Client: My target is an acyl-CoA thioesterase from Bacteroidota. The site spans a helix face and a neighbouring strand, and the binder is a nanobody.

Target: MVPSYANFGDKVHGGVILSIMDKVAYATAVKHCEGYVVTVGVDGVEFHEPVEIGNLLTLKSRVNYVGKTSMIIGIRAESTDIKTGKITHTNTAYFTMTMKPSESPTEVPGLILRNEEDIRRFAEGKYMKQLGSEKRKMLKGSMEDKSQEELRQMIAGERMQLG

Starting nanobody: EVQLLESGGGLVQPGGSLRLSCAASGRTVNFIWMAWFRQAPGKERELVSEIYSSGSTNYADSVKGRFTISRDNSKNTLYLQMNSLKPEDTAVYYCNALDDTSGGIVLYWGQGTLVTVSS

The two are predicted to dock like this:
């Protein structure tokens, strides 16, 4: 260890951890579909504890759900304190990856579900897709039709002032 | 147990060059991704360059055309060739790697090597 180097950022910023998880999601997705993929959404990213430099970070990834051209990759992050060996679950995140068109038309290969946990994860992924779609519908349709009076009623008593 | 050991940092004048190395020690590893990050005093850590096991690479816009990432799988070593160095390249440079193990994908961080660019 070089002490002078240790004085630069002794904790890993959440944005860096998220970017690492994206690399894991990308690698997992490419391994499944053998195609070019991009990240189109991330859900569930909550960093309950900082990840310290020097701790071992393990990311357990799998393809939870597949659609026609999309995949949901679940990633569980665990931090291991190398001095004590204590393992802490720091976050679980879900990356929605989509396969970009190539010279040959291809679909994401189907997923083989081998146990009850696989089935649960697939159902959760499907539900997450449905919730995302419903959220977009609710915001566009419901909010676009509301009058100023209705909007003011909705936020009455919240921590704001009208200027 | 895998350890990443950076070397090659130092003091260099603007316009100069440095080559950073990051050697992985310990058991044989299956690195699916390796990268260089840097952190300047008072700033957040940022991605400088990355390389996937496929050979695919990416660079931060601020270093494109000046820095080249490469790896030597036979030596488990990652390199960063830094040319046309500028004062804003002054930072601690960290090597990162993702090792695909049976227990999960493990992130390793190096301890960093200081690069100072000043006249």
């Amino acid at each position: 260890m070089v002490p002078s180097y240790a004085n630069f950022g002794d904790k890993v910023h959440g944005g860096v951890i998220l970017s690492i998880m994206d690399k894991v999601a990308y690698a997992t997705a490419v391994k499944h579909c053998e195609g070019y993929v991009v990240t189109v959404g991330v859900d569930g990213v909550e960093f309950h504890e900082p990840v310290e430099i020097g701790n071992l970070l393990t990311l357990k990834s799998r393809v939870n759900y597949v659609g026609k051209t999309s995949m949901i990759i679940g990633i569980r992050a665990e931090s291991t304190d190398i001095k004590t060996g204590k393992i802490t679950h720091t976050n679980t995140a879900y990356f929605t990856m989509t396969m970009k068109p190539s010279e040959s038309p291809t679909e994401v290969p189907g997923l083989i579900l081998r146990n009850e946990e696989d089935i649960r994860r697939f159902a959760e992924g499907k539900y997450m897709k449905q919730l995302g779609s419903e959220k977009r519908k609710m915001l566009k349709g419901s909010m676009e039709d509301k009058s100023q009076e209705e909007l003011r009623q909705m936020i009455a008593g919240e921590r704001m002032q009208l200027g | 147990e895998v350890q990443l050991l950076e070397s090659g940092g130092g003091l260099v004048q603007p316009g100069g060059s440095l080559r950073l190395s990051c050697a992985a020690s310990g058991r044989t590893v299956n690195f699916i991704w390796m990268a260089w990050f840097r952190q300047a005093p008072g700033k957040e850590r940022e991605l400088v360059s990355e390389i996937y096991s496929s050979g695919s690479t990416n660079y931060a816009d601020s270093v494109k055309g000046r820095f080249t990432i490469s790896r030597d799988n036979s030596k488990n070593t990652l390199y960063l060739q830094m040319n046309s160095l500028k004062p804003e390249d002054t930072a601690v440079y960290y090597c990162n790697a993702l090792d695909d193990t049976s227990g999960g994908i493990v992130l390793y961080w190096g301890q960093g090597t200081l690069v100072t660019v000043s006249s």

Consultant: Every structure and binding outcome here is a computed prediction rather than a measurement. Numbering runs sequentially along each chain, not by an antibody scheme. At the start, the binder's CDR3 forms backbone hydrogen bonds with the target strand and covers Ile20 and Val24 on the helix, while binder Glu50 makes a salt bridge with target Lys23. Each candidate is compared with the parent, the best design so far.

Client: In CDR3, binder Leu107 contacts target Ile20 and bonds to the Leu57 backbone, while binder Tyr108 rests on target Leu56. Is p.Leu107Ile with p.Tyr108Gly an improvement over the parent?

Consultant: No, it's predicted to be a large step backward, with no reliable placement on the target. Glycine removes the ring covering Leu56 and frees the backbone, which may loosen the strand pairing.

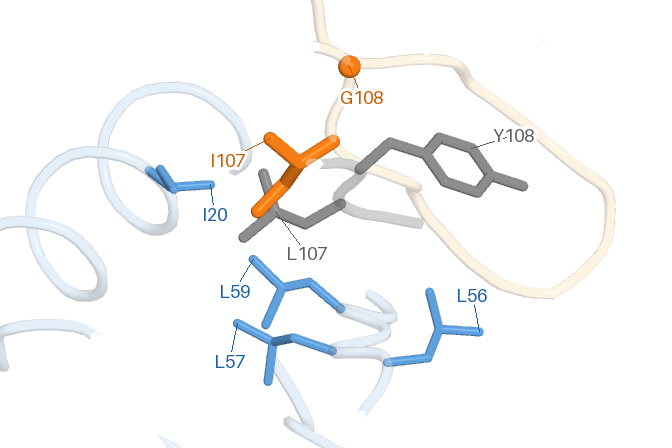
Binder p.Leu107Ile and p.Tyr108Gly, with old side chains gray, new ones orange, and target Ile20, Leu56 and Leu57 blue. Dashes in these pictures mark polar contacts in a single prediction; only those that persist from model to model count as bonds in the text.

Client: Binder Leu98, in CDR3, sits against target Ile20 and Val24, and binder Tyr108 against Leu56. What is expected of p.Leu98Val with p.Tyr108Val?

Consultant: Probably much diminished binding. No dependable complex emerges. Valine is still hydrophobic, but may be too short to reach either patch.

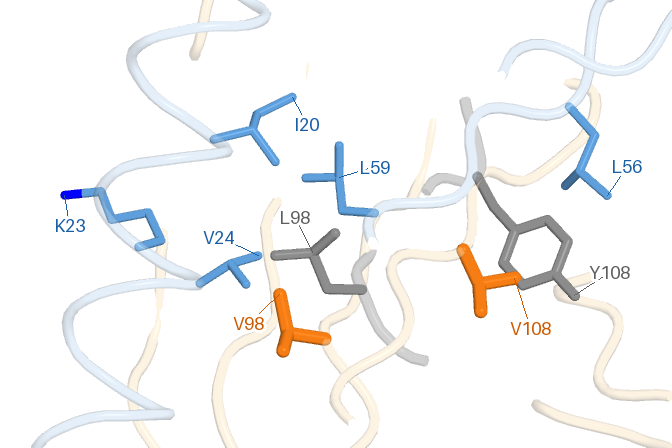
Binder p.Leu98Val and p.Tyr108Val near target Ile20, Val24 and Leu56.

Client: Binder Ile32, in CDR1, grazes target Ala27, and Val106, in CDR3, meets target Leu56. Does p.Ile32Glu with p.Val106Ile hurt or help?

Consultant: It hurts predicted binding badly, leaving the docking uncertain. A charge near nonpolar Ala27 or extra bulk against Leu56 could be responsible.

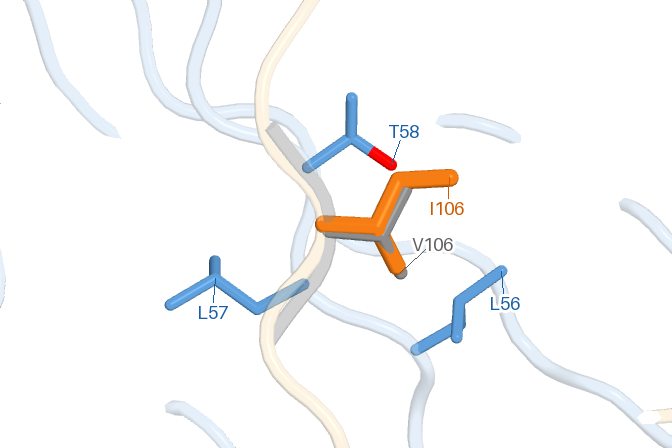
Binder p.Val106Ile, overlaid on the parent's pose, with target Leu56, Leu57 and Thr58.

Client: Binder Tyr52, in CDR2, leans on target Tyr26, and binder Leu98 on Ile20 and Val24. Is p.Tyr52Leu with p.Leu98Phe better, worse or a tie?

Consultant: Far worse, as modelled, with no trustworthy arrangement. The pair removes one aromatic ring and adds another where it may crowd the helix.

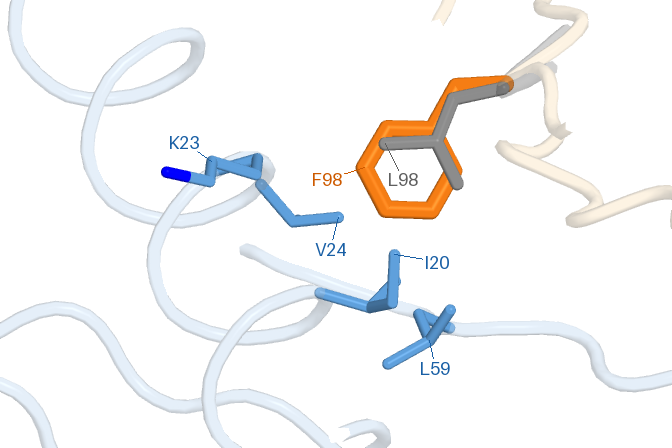
Binder p.Leu98Phe, overlaid on the parent's pose, with target Ile20, Lys23 and Val24.

Client: Could p.Leu98Phe, at that same helix contact, boost binding alongside p.Gly104Ala? Binder Gly104, in CDR3, skims target Thr58, Leu59 and Lys60.

Consultant: No, binding is expected to fall sharply, and the nanobody finds no clear position. Phe98 is again suspect, though the loop may also need glycine's flexibility at 104.

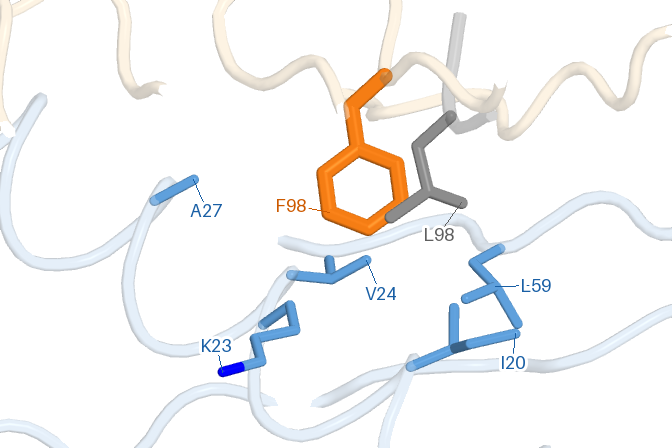
Binder p.Leu98Phe among target Ile20, Lys23, Val24 and Ala27.

Client: Binder Ile105, in CDR3, touches target Val24 and bonds to the Leu59 backbone, while its neighbour Val106 meets target Leu56. Would p.Ile105Val with p.Val106Ser be worth keeping?

Consultant: No, predicted binding declines steeply, and the contacts cannot be read reliably. Both replacements trim nonpolar surface from the segment paired with the strand, plausibly weakening its hold.

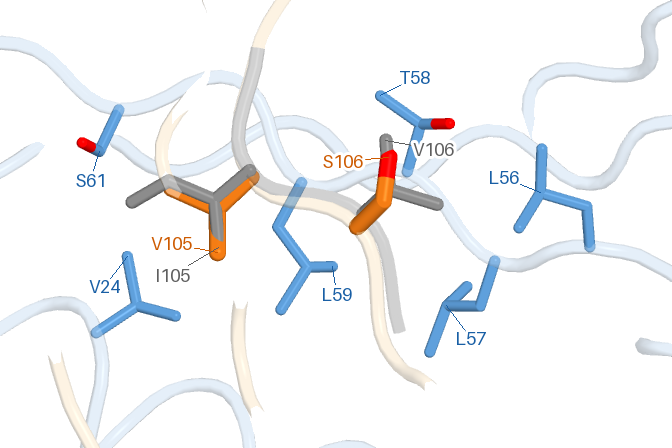
Binder p.Ile105Val and p.Val106Ser beside target Val24, Leu56 and Leu59.

Client: Binder Ile32 brushes target Ala27, and Gly103, in CDR3, lightly touches target Thr58 and Lys60. Is p.Ile32Pro with p.Gly103Asp an improvement?

Consultant: No, it's a big computed step backward, without a credible binding mode. Such faint contacts don't explain it, although both replacements could restrict loop shape.

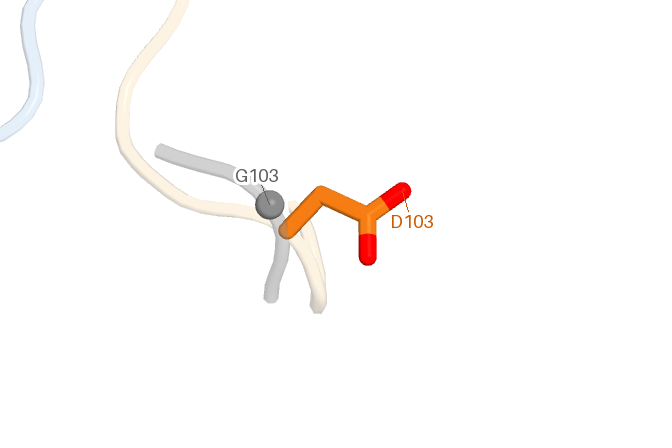
Binder p.Gly103Asp, overlaid on the parent's pose, with no target residue near enough to draw.

Client: What is the expected outcome of p.Tyr52Phe with p.Leu107Arg? Binder Tyr52 meets target Tyr26, and binder Leu107 meets target Ile20 and the Leu57 backbone.

Consultant: Probably greatly diminished binding, with the placement unresolved. Phenylalanine only drops a hydroxyl, so a long, charged arginine beside Ile20 seems the likelier problem.

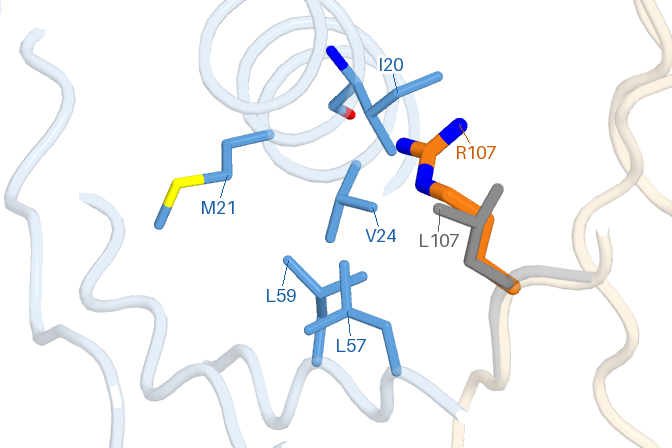
Binder p.Leu107Arg, overlaid on the parent's pose, with target Ile20, Met21 and Leu57.

Client: Binder Asp100, in CDR3, just reaches target Lys31, and binder Leu107 lies by Ile20 and Leu57. Does p.Asp100Phe with p.Leu107Asp hurt or help?

Consultant: It hurts severely in the prediction, and no convincing complex forms. Removing an acid near lysine while placing one among hydrophobic residues could cost at both sites.

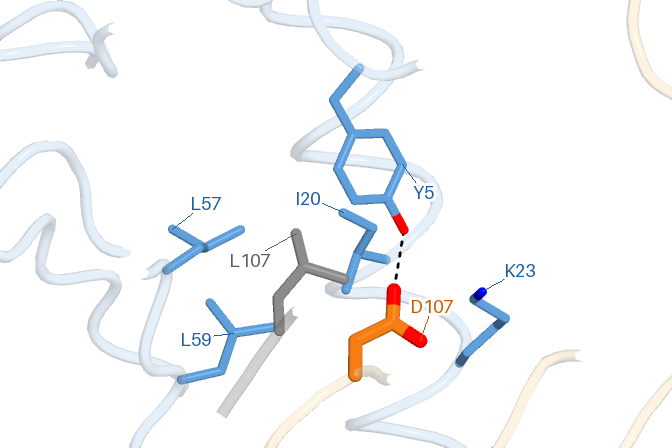
Binder p.Leu107Asp near target Ile20, Leu57 and Leu59.

Client: Binder Trp33, in CDR1, lies along target Lys23, and binder Leu107 against Ile20. Is p.Trp33Asp with p.Leu107Phe better, worse or a tie?

Consultant: Much worse, by prediction, with no settled docking. Aspartate could attract lysine but cannot cover its hydrocarbon stem as tryptophan does, and Phe107 may be too bulky.

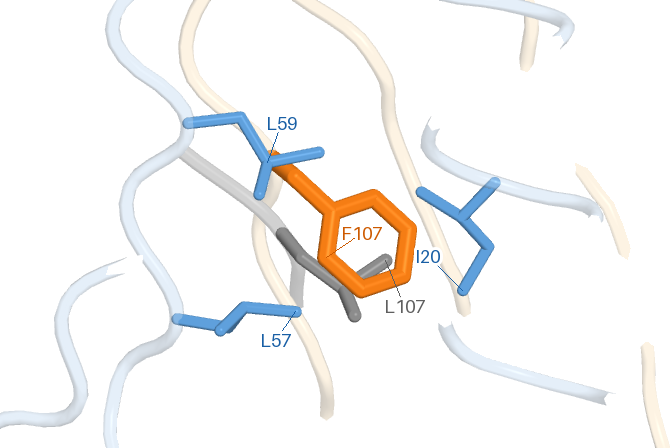
Binder p.Leu107Phe beside target Ile20, Leu57 and Leu59.

Client: Could p.Leu98Phe with p.Gly104Ser boost binding? Binder Leu98 covers target Ile20 and Val24, while Gly104 skims the target strand.

Consultant: No, modelled binding drops heavily, and the position is unreliable. Every candidate carrying Phe98 fares this way, suggesting crowding, though none tests it alone.

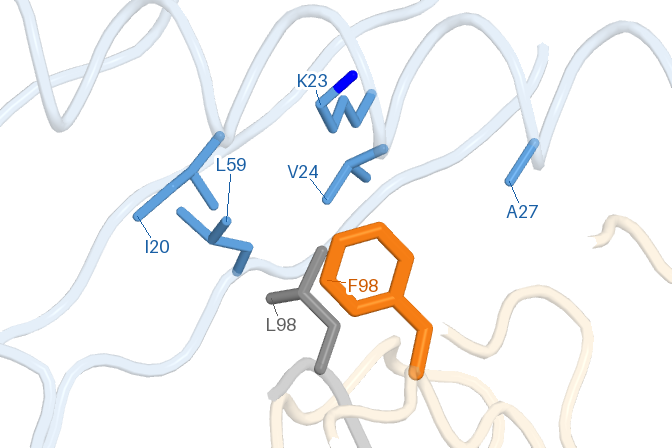
Binder p.Leu98Phe with target Ile20, Val24, Ala27 and Leu59.

Client: Binder Tyr52 rests on target Tyr26, and binder Gly103 grazes Thr58 and Lys60. Would p.Tyr52Phe with p.Gly103Ala be worth keeping?

Consultant: Yes, predicted binding improves, and this becomes the parent. The nanobody shifts, yet Phe52 still meets Tyr26 and Ala103 still only grazes the strand, so these contacts don't explain the gain. Alanine may steady the loop, or the ring may sit better without its hydroxyl.

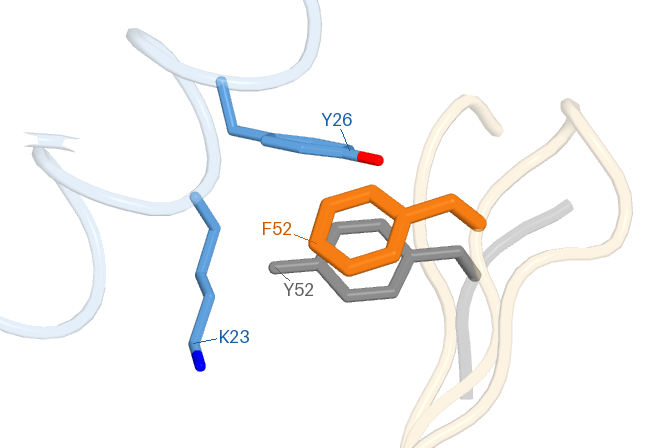
Binder p.Tyr52Phe beside target Lys23 and Tyr26.

Client: Binder Leu107 now rests against target Leu57 as well as bonding to its backbone, and binder Gly104 skims Thr58 through Lys60. Is p.Gly104Asn with p.Leu107Lys an improvement?

Consultant: No, it's a major predicted setback, lacking a dependable pose. Like the arginine and aspartate candidates, it suggests that charge suits position 107 poorly, though losing Gly104 may contribute.

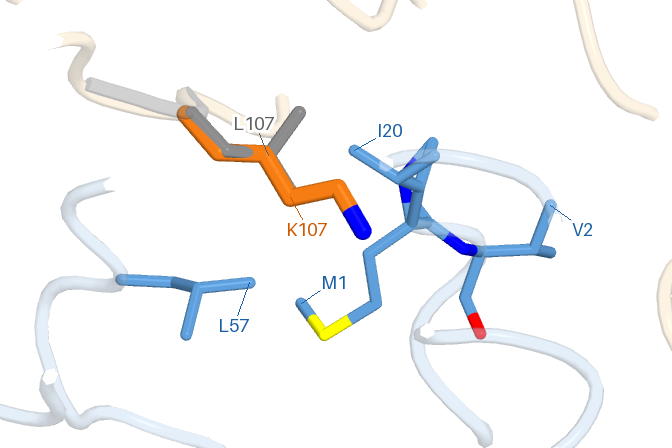
Binder p.Leu107Lys, overlaid on the parent's pose, with target Ile20 and Leu57.

Client: What is expected of p.Gly104Met with p.Tyr108Phe? Binder Gly104 hardly engages the target strand, while Tyr108 covers target Leu56.

Consultant: Probably far weaker binding. In a shifted pose, binder Met104 reaches target Lys60 and binder Ile32 settles on Ala27, but Phe108 has no stable contact. The new contacts apparently cannot offset losing the hold at 108 or glycine's flexibility.

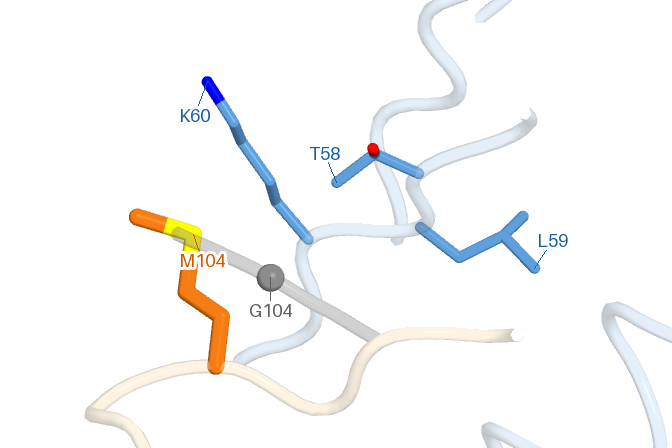
Binder p.Gly104Met along target Thr58, Leu59 and Lys60.

Client: In CDR2, binder Glu50 pairs with target Lys23, and binder Phe52 meets Tyr26. Does p.Glu50Asp with p.Phe52Leu hurt or help?

Consultant: It hurts predicted binding. The pose moves and Asp50 keeps the salt bridge, but Leu52 scarcely reaches Tyr26. Losing the broad aromatic face is a plausible cause, though the shorter acid may matter too.

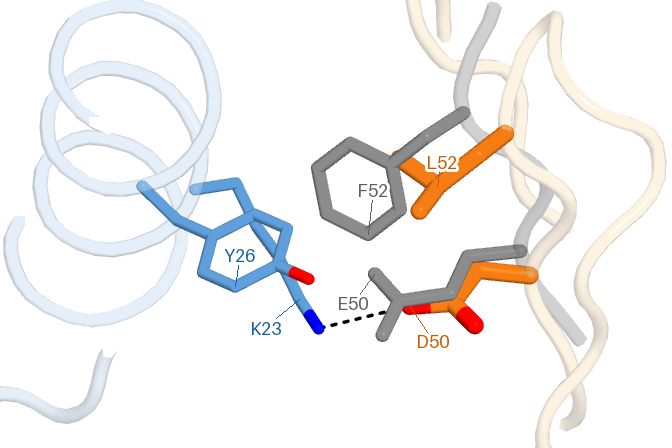
Binder p.Glu50Asp and p.Phe52Leu with target Lys23 and Tyr26.

Client: Binder Ile105 touches target Val24 and bonds to the Leu59 backbone, while binder Leu107 both touches and bonds to Leu57. Is p.Ile105Phe with p.Leu107Asn better, worse or a tie?

Consultant: Better, as predicted, so both join the parent. Phe105 spans target Val24 and Ala27, Asn107 contacts Ile20 and Leu57, and both backbone bonds persist. As the pose shifts, binder framework Phe37 gains target Val16, and binder Leu98 gains Lys23. The larger ring may fill space along the helix, while asparagine, though polar, is uncharged and near leucine's size. Neither can be credited alone.

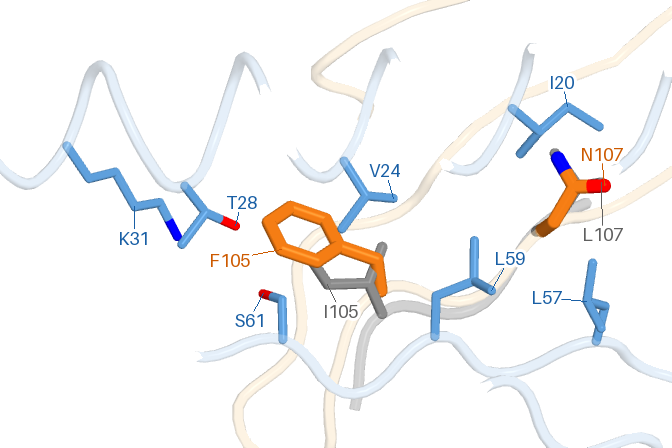
Binder p.Ile105Phe and p.Leu107Asn among target Ile20, Val24, Leu57 and Leu59.

Client: Binder Ala103 brushes target Thr58 and Lys60, and binder Phe105 covers Val24 and Ala27. Could p.Ala103Asp with p.Phe105Ile boost binding?

Consultant: No, it's expected to reduce binding. Asp103 stays marginal, and Ile105 keeps Val24 and the Leu59 bond but loses Ala27. Binder Phe37 also loses target Val16. That supports a role for the ring at 105, although aspartate could share the blame.

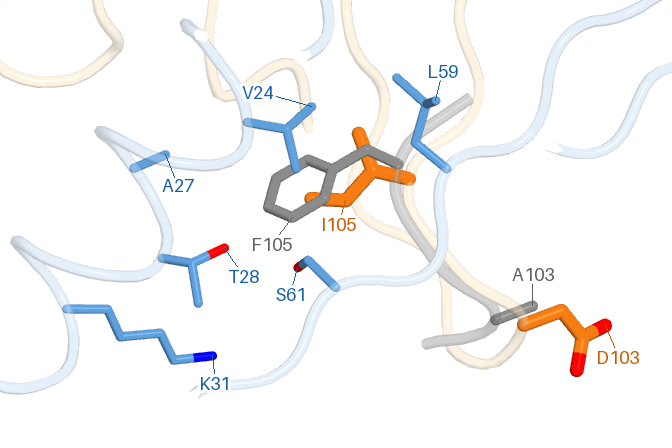
Binder p.Phe105Ile and p.Ala103Asp with target Val24, Ala27 and Leu59.

Client: Binder Leu98 now contacts target Ile20, Lys23 and Val24, and binder Tyr108 still covers Leu56. Would p.Leu98Tyr with p.Tyr108Leu be worth keeping?

Consultant: No, computed binding declines greatly, with no reliable placement. A ring may again crowd position 98, while leucine may cover Leu56 less well than tyrosine.

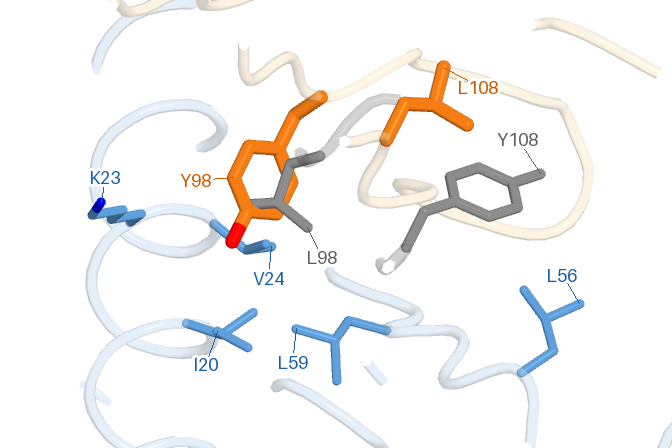
Binder p.Leu98Tyr and p.Tyr108Leu near target Ile20, Lys23, Val24 and Leu56.

Client: Which design is best overall?

Consultant: The one carrying p.Tyr52Phe, p.Gly103Ala, p.Ile105Phe and p.Leu107Asn. It is predicted to bind far better than the start, with a confidently modelled interface.

Final nanobody: EVQLLESGGGLVQPGGSLRLSCAASGRTVNFIWMAWFRQAPGKERELVSEIFSSGSTNYADSVKGRFTISRDNSKNTLYLQMNSLKPEDTAVYYCNALDDTSAGFVNYWGQGTLVTVSS

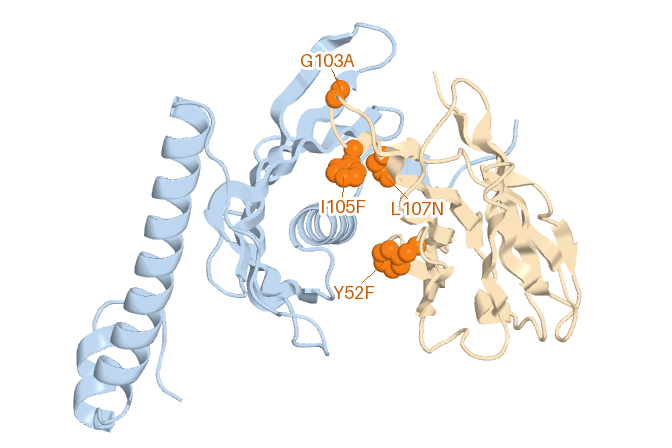
The final complex, with the target pale blue, the binder pale orange, and side chains that differ from the start as orange spheres.

Client: So what does this target want from a binder?

Consultant: The predictions favor a CDR3 that pairs with the strand while covering the helix. Binder positions 105 and 107 bond to the backbones of target Leu59 and Leu57, best with an aromatic ring at 105 and a medium-sized, uncharged residue at 107. Binder Leu98 fits against target Ile20, Lys23 and Val24, while binder Val106 and Tyr108 cover Leu56.

Around target Lys23, they favor an acid and aromatic rings: binder Glu50, Trp33 and Phe52, whose ring lies on that lysine in the final complex. Binder Asp100 forms a salt bridge with target Lys31. From the framework, Phe37 and Trp109 meet target Val16, and Glu44 meets target His13.

They disfavor rings at binder position 98, charge at 107, aspartate at 103, replacing Gly104 or Tyr108, and trimming the nonpolar contacts. Because the replacements all come in pairs, each single-position preference remains an inference.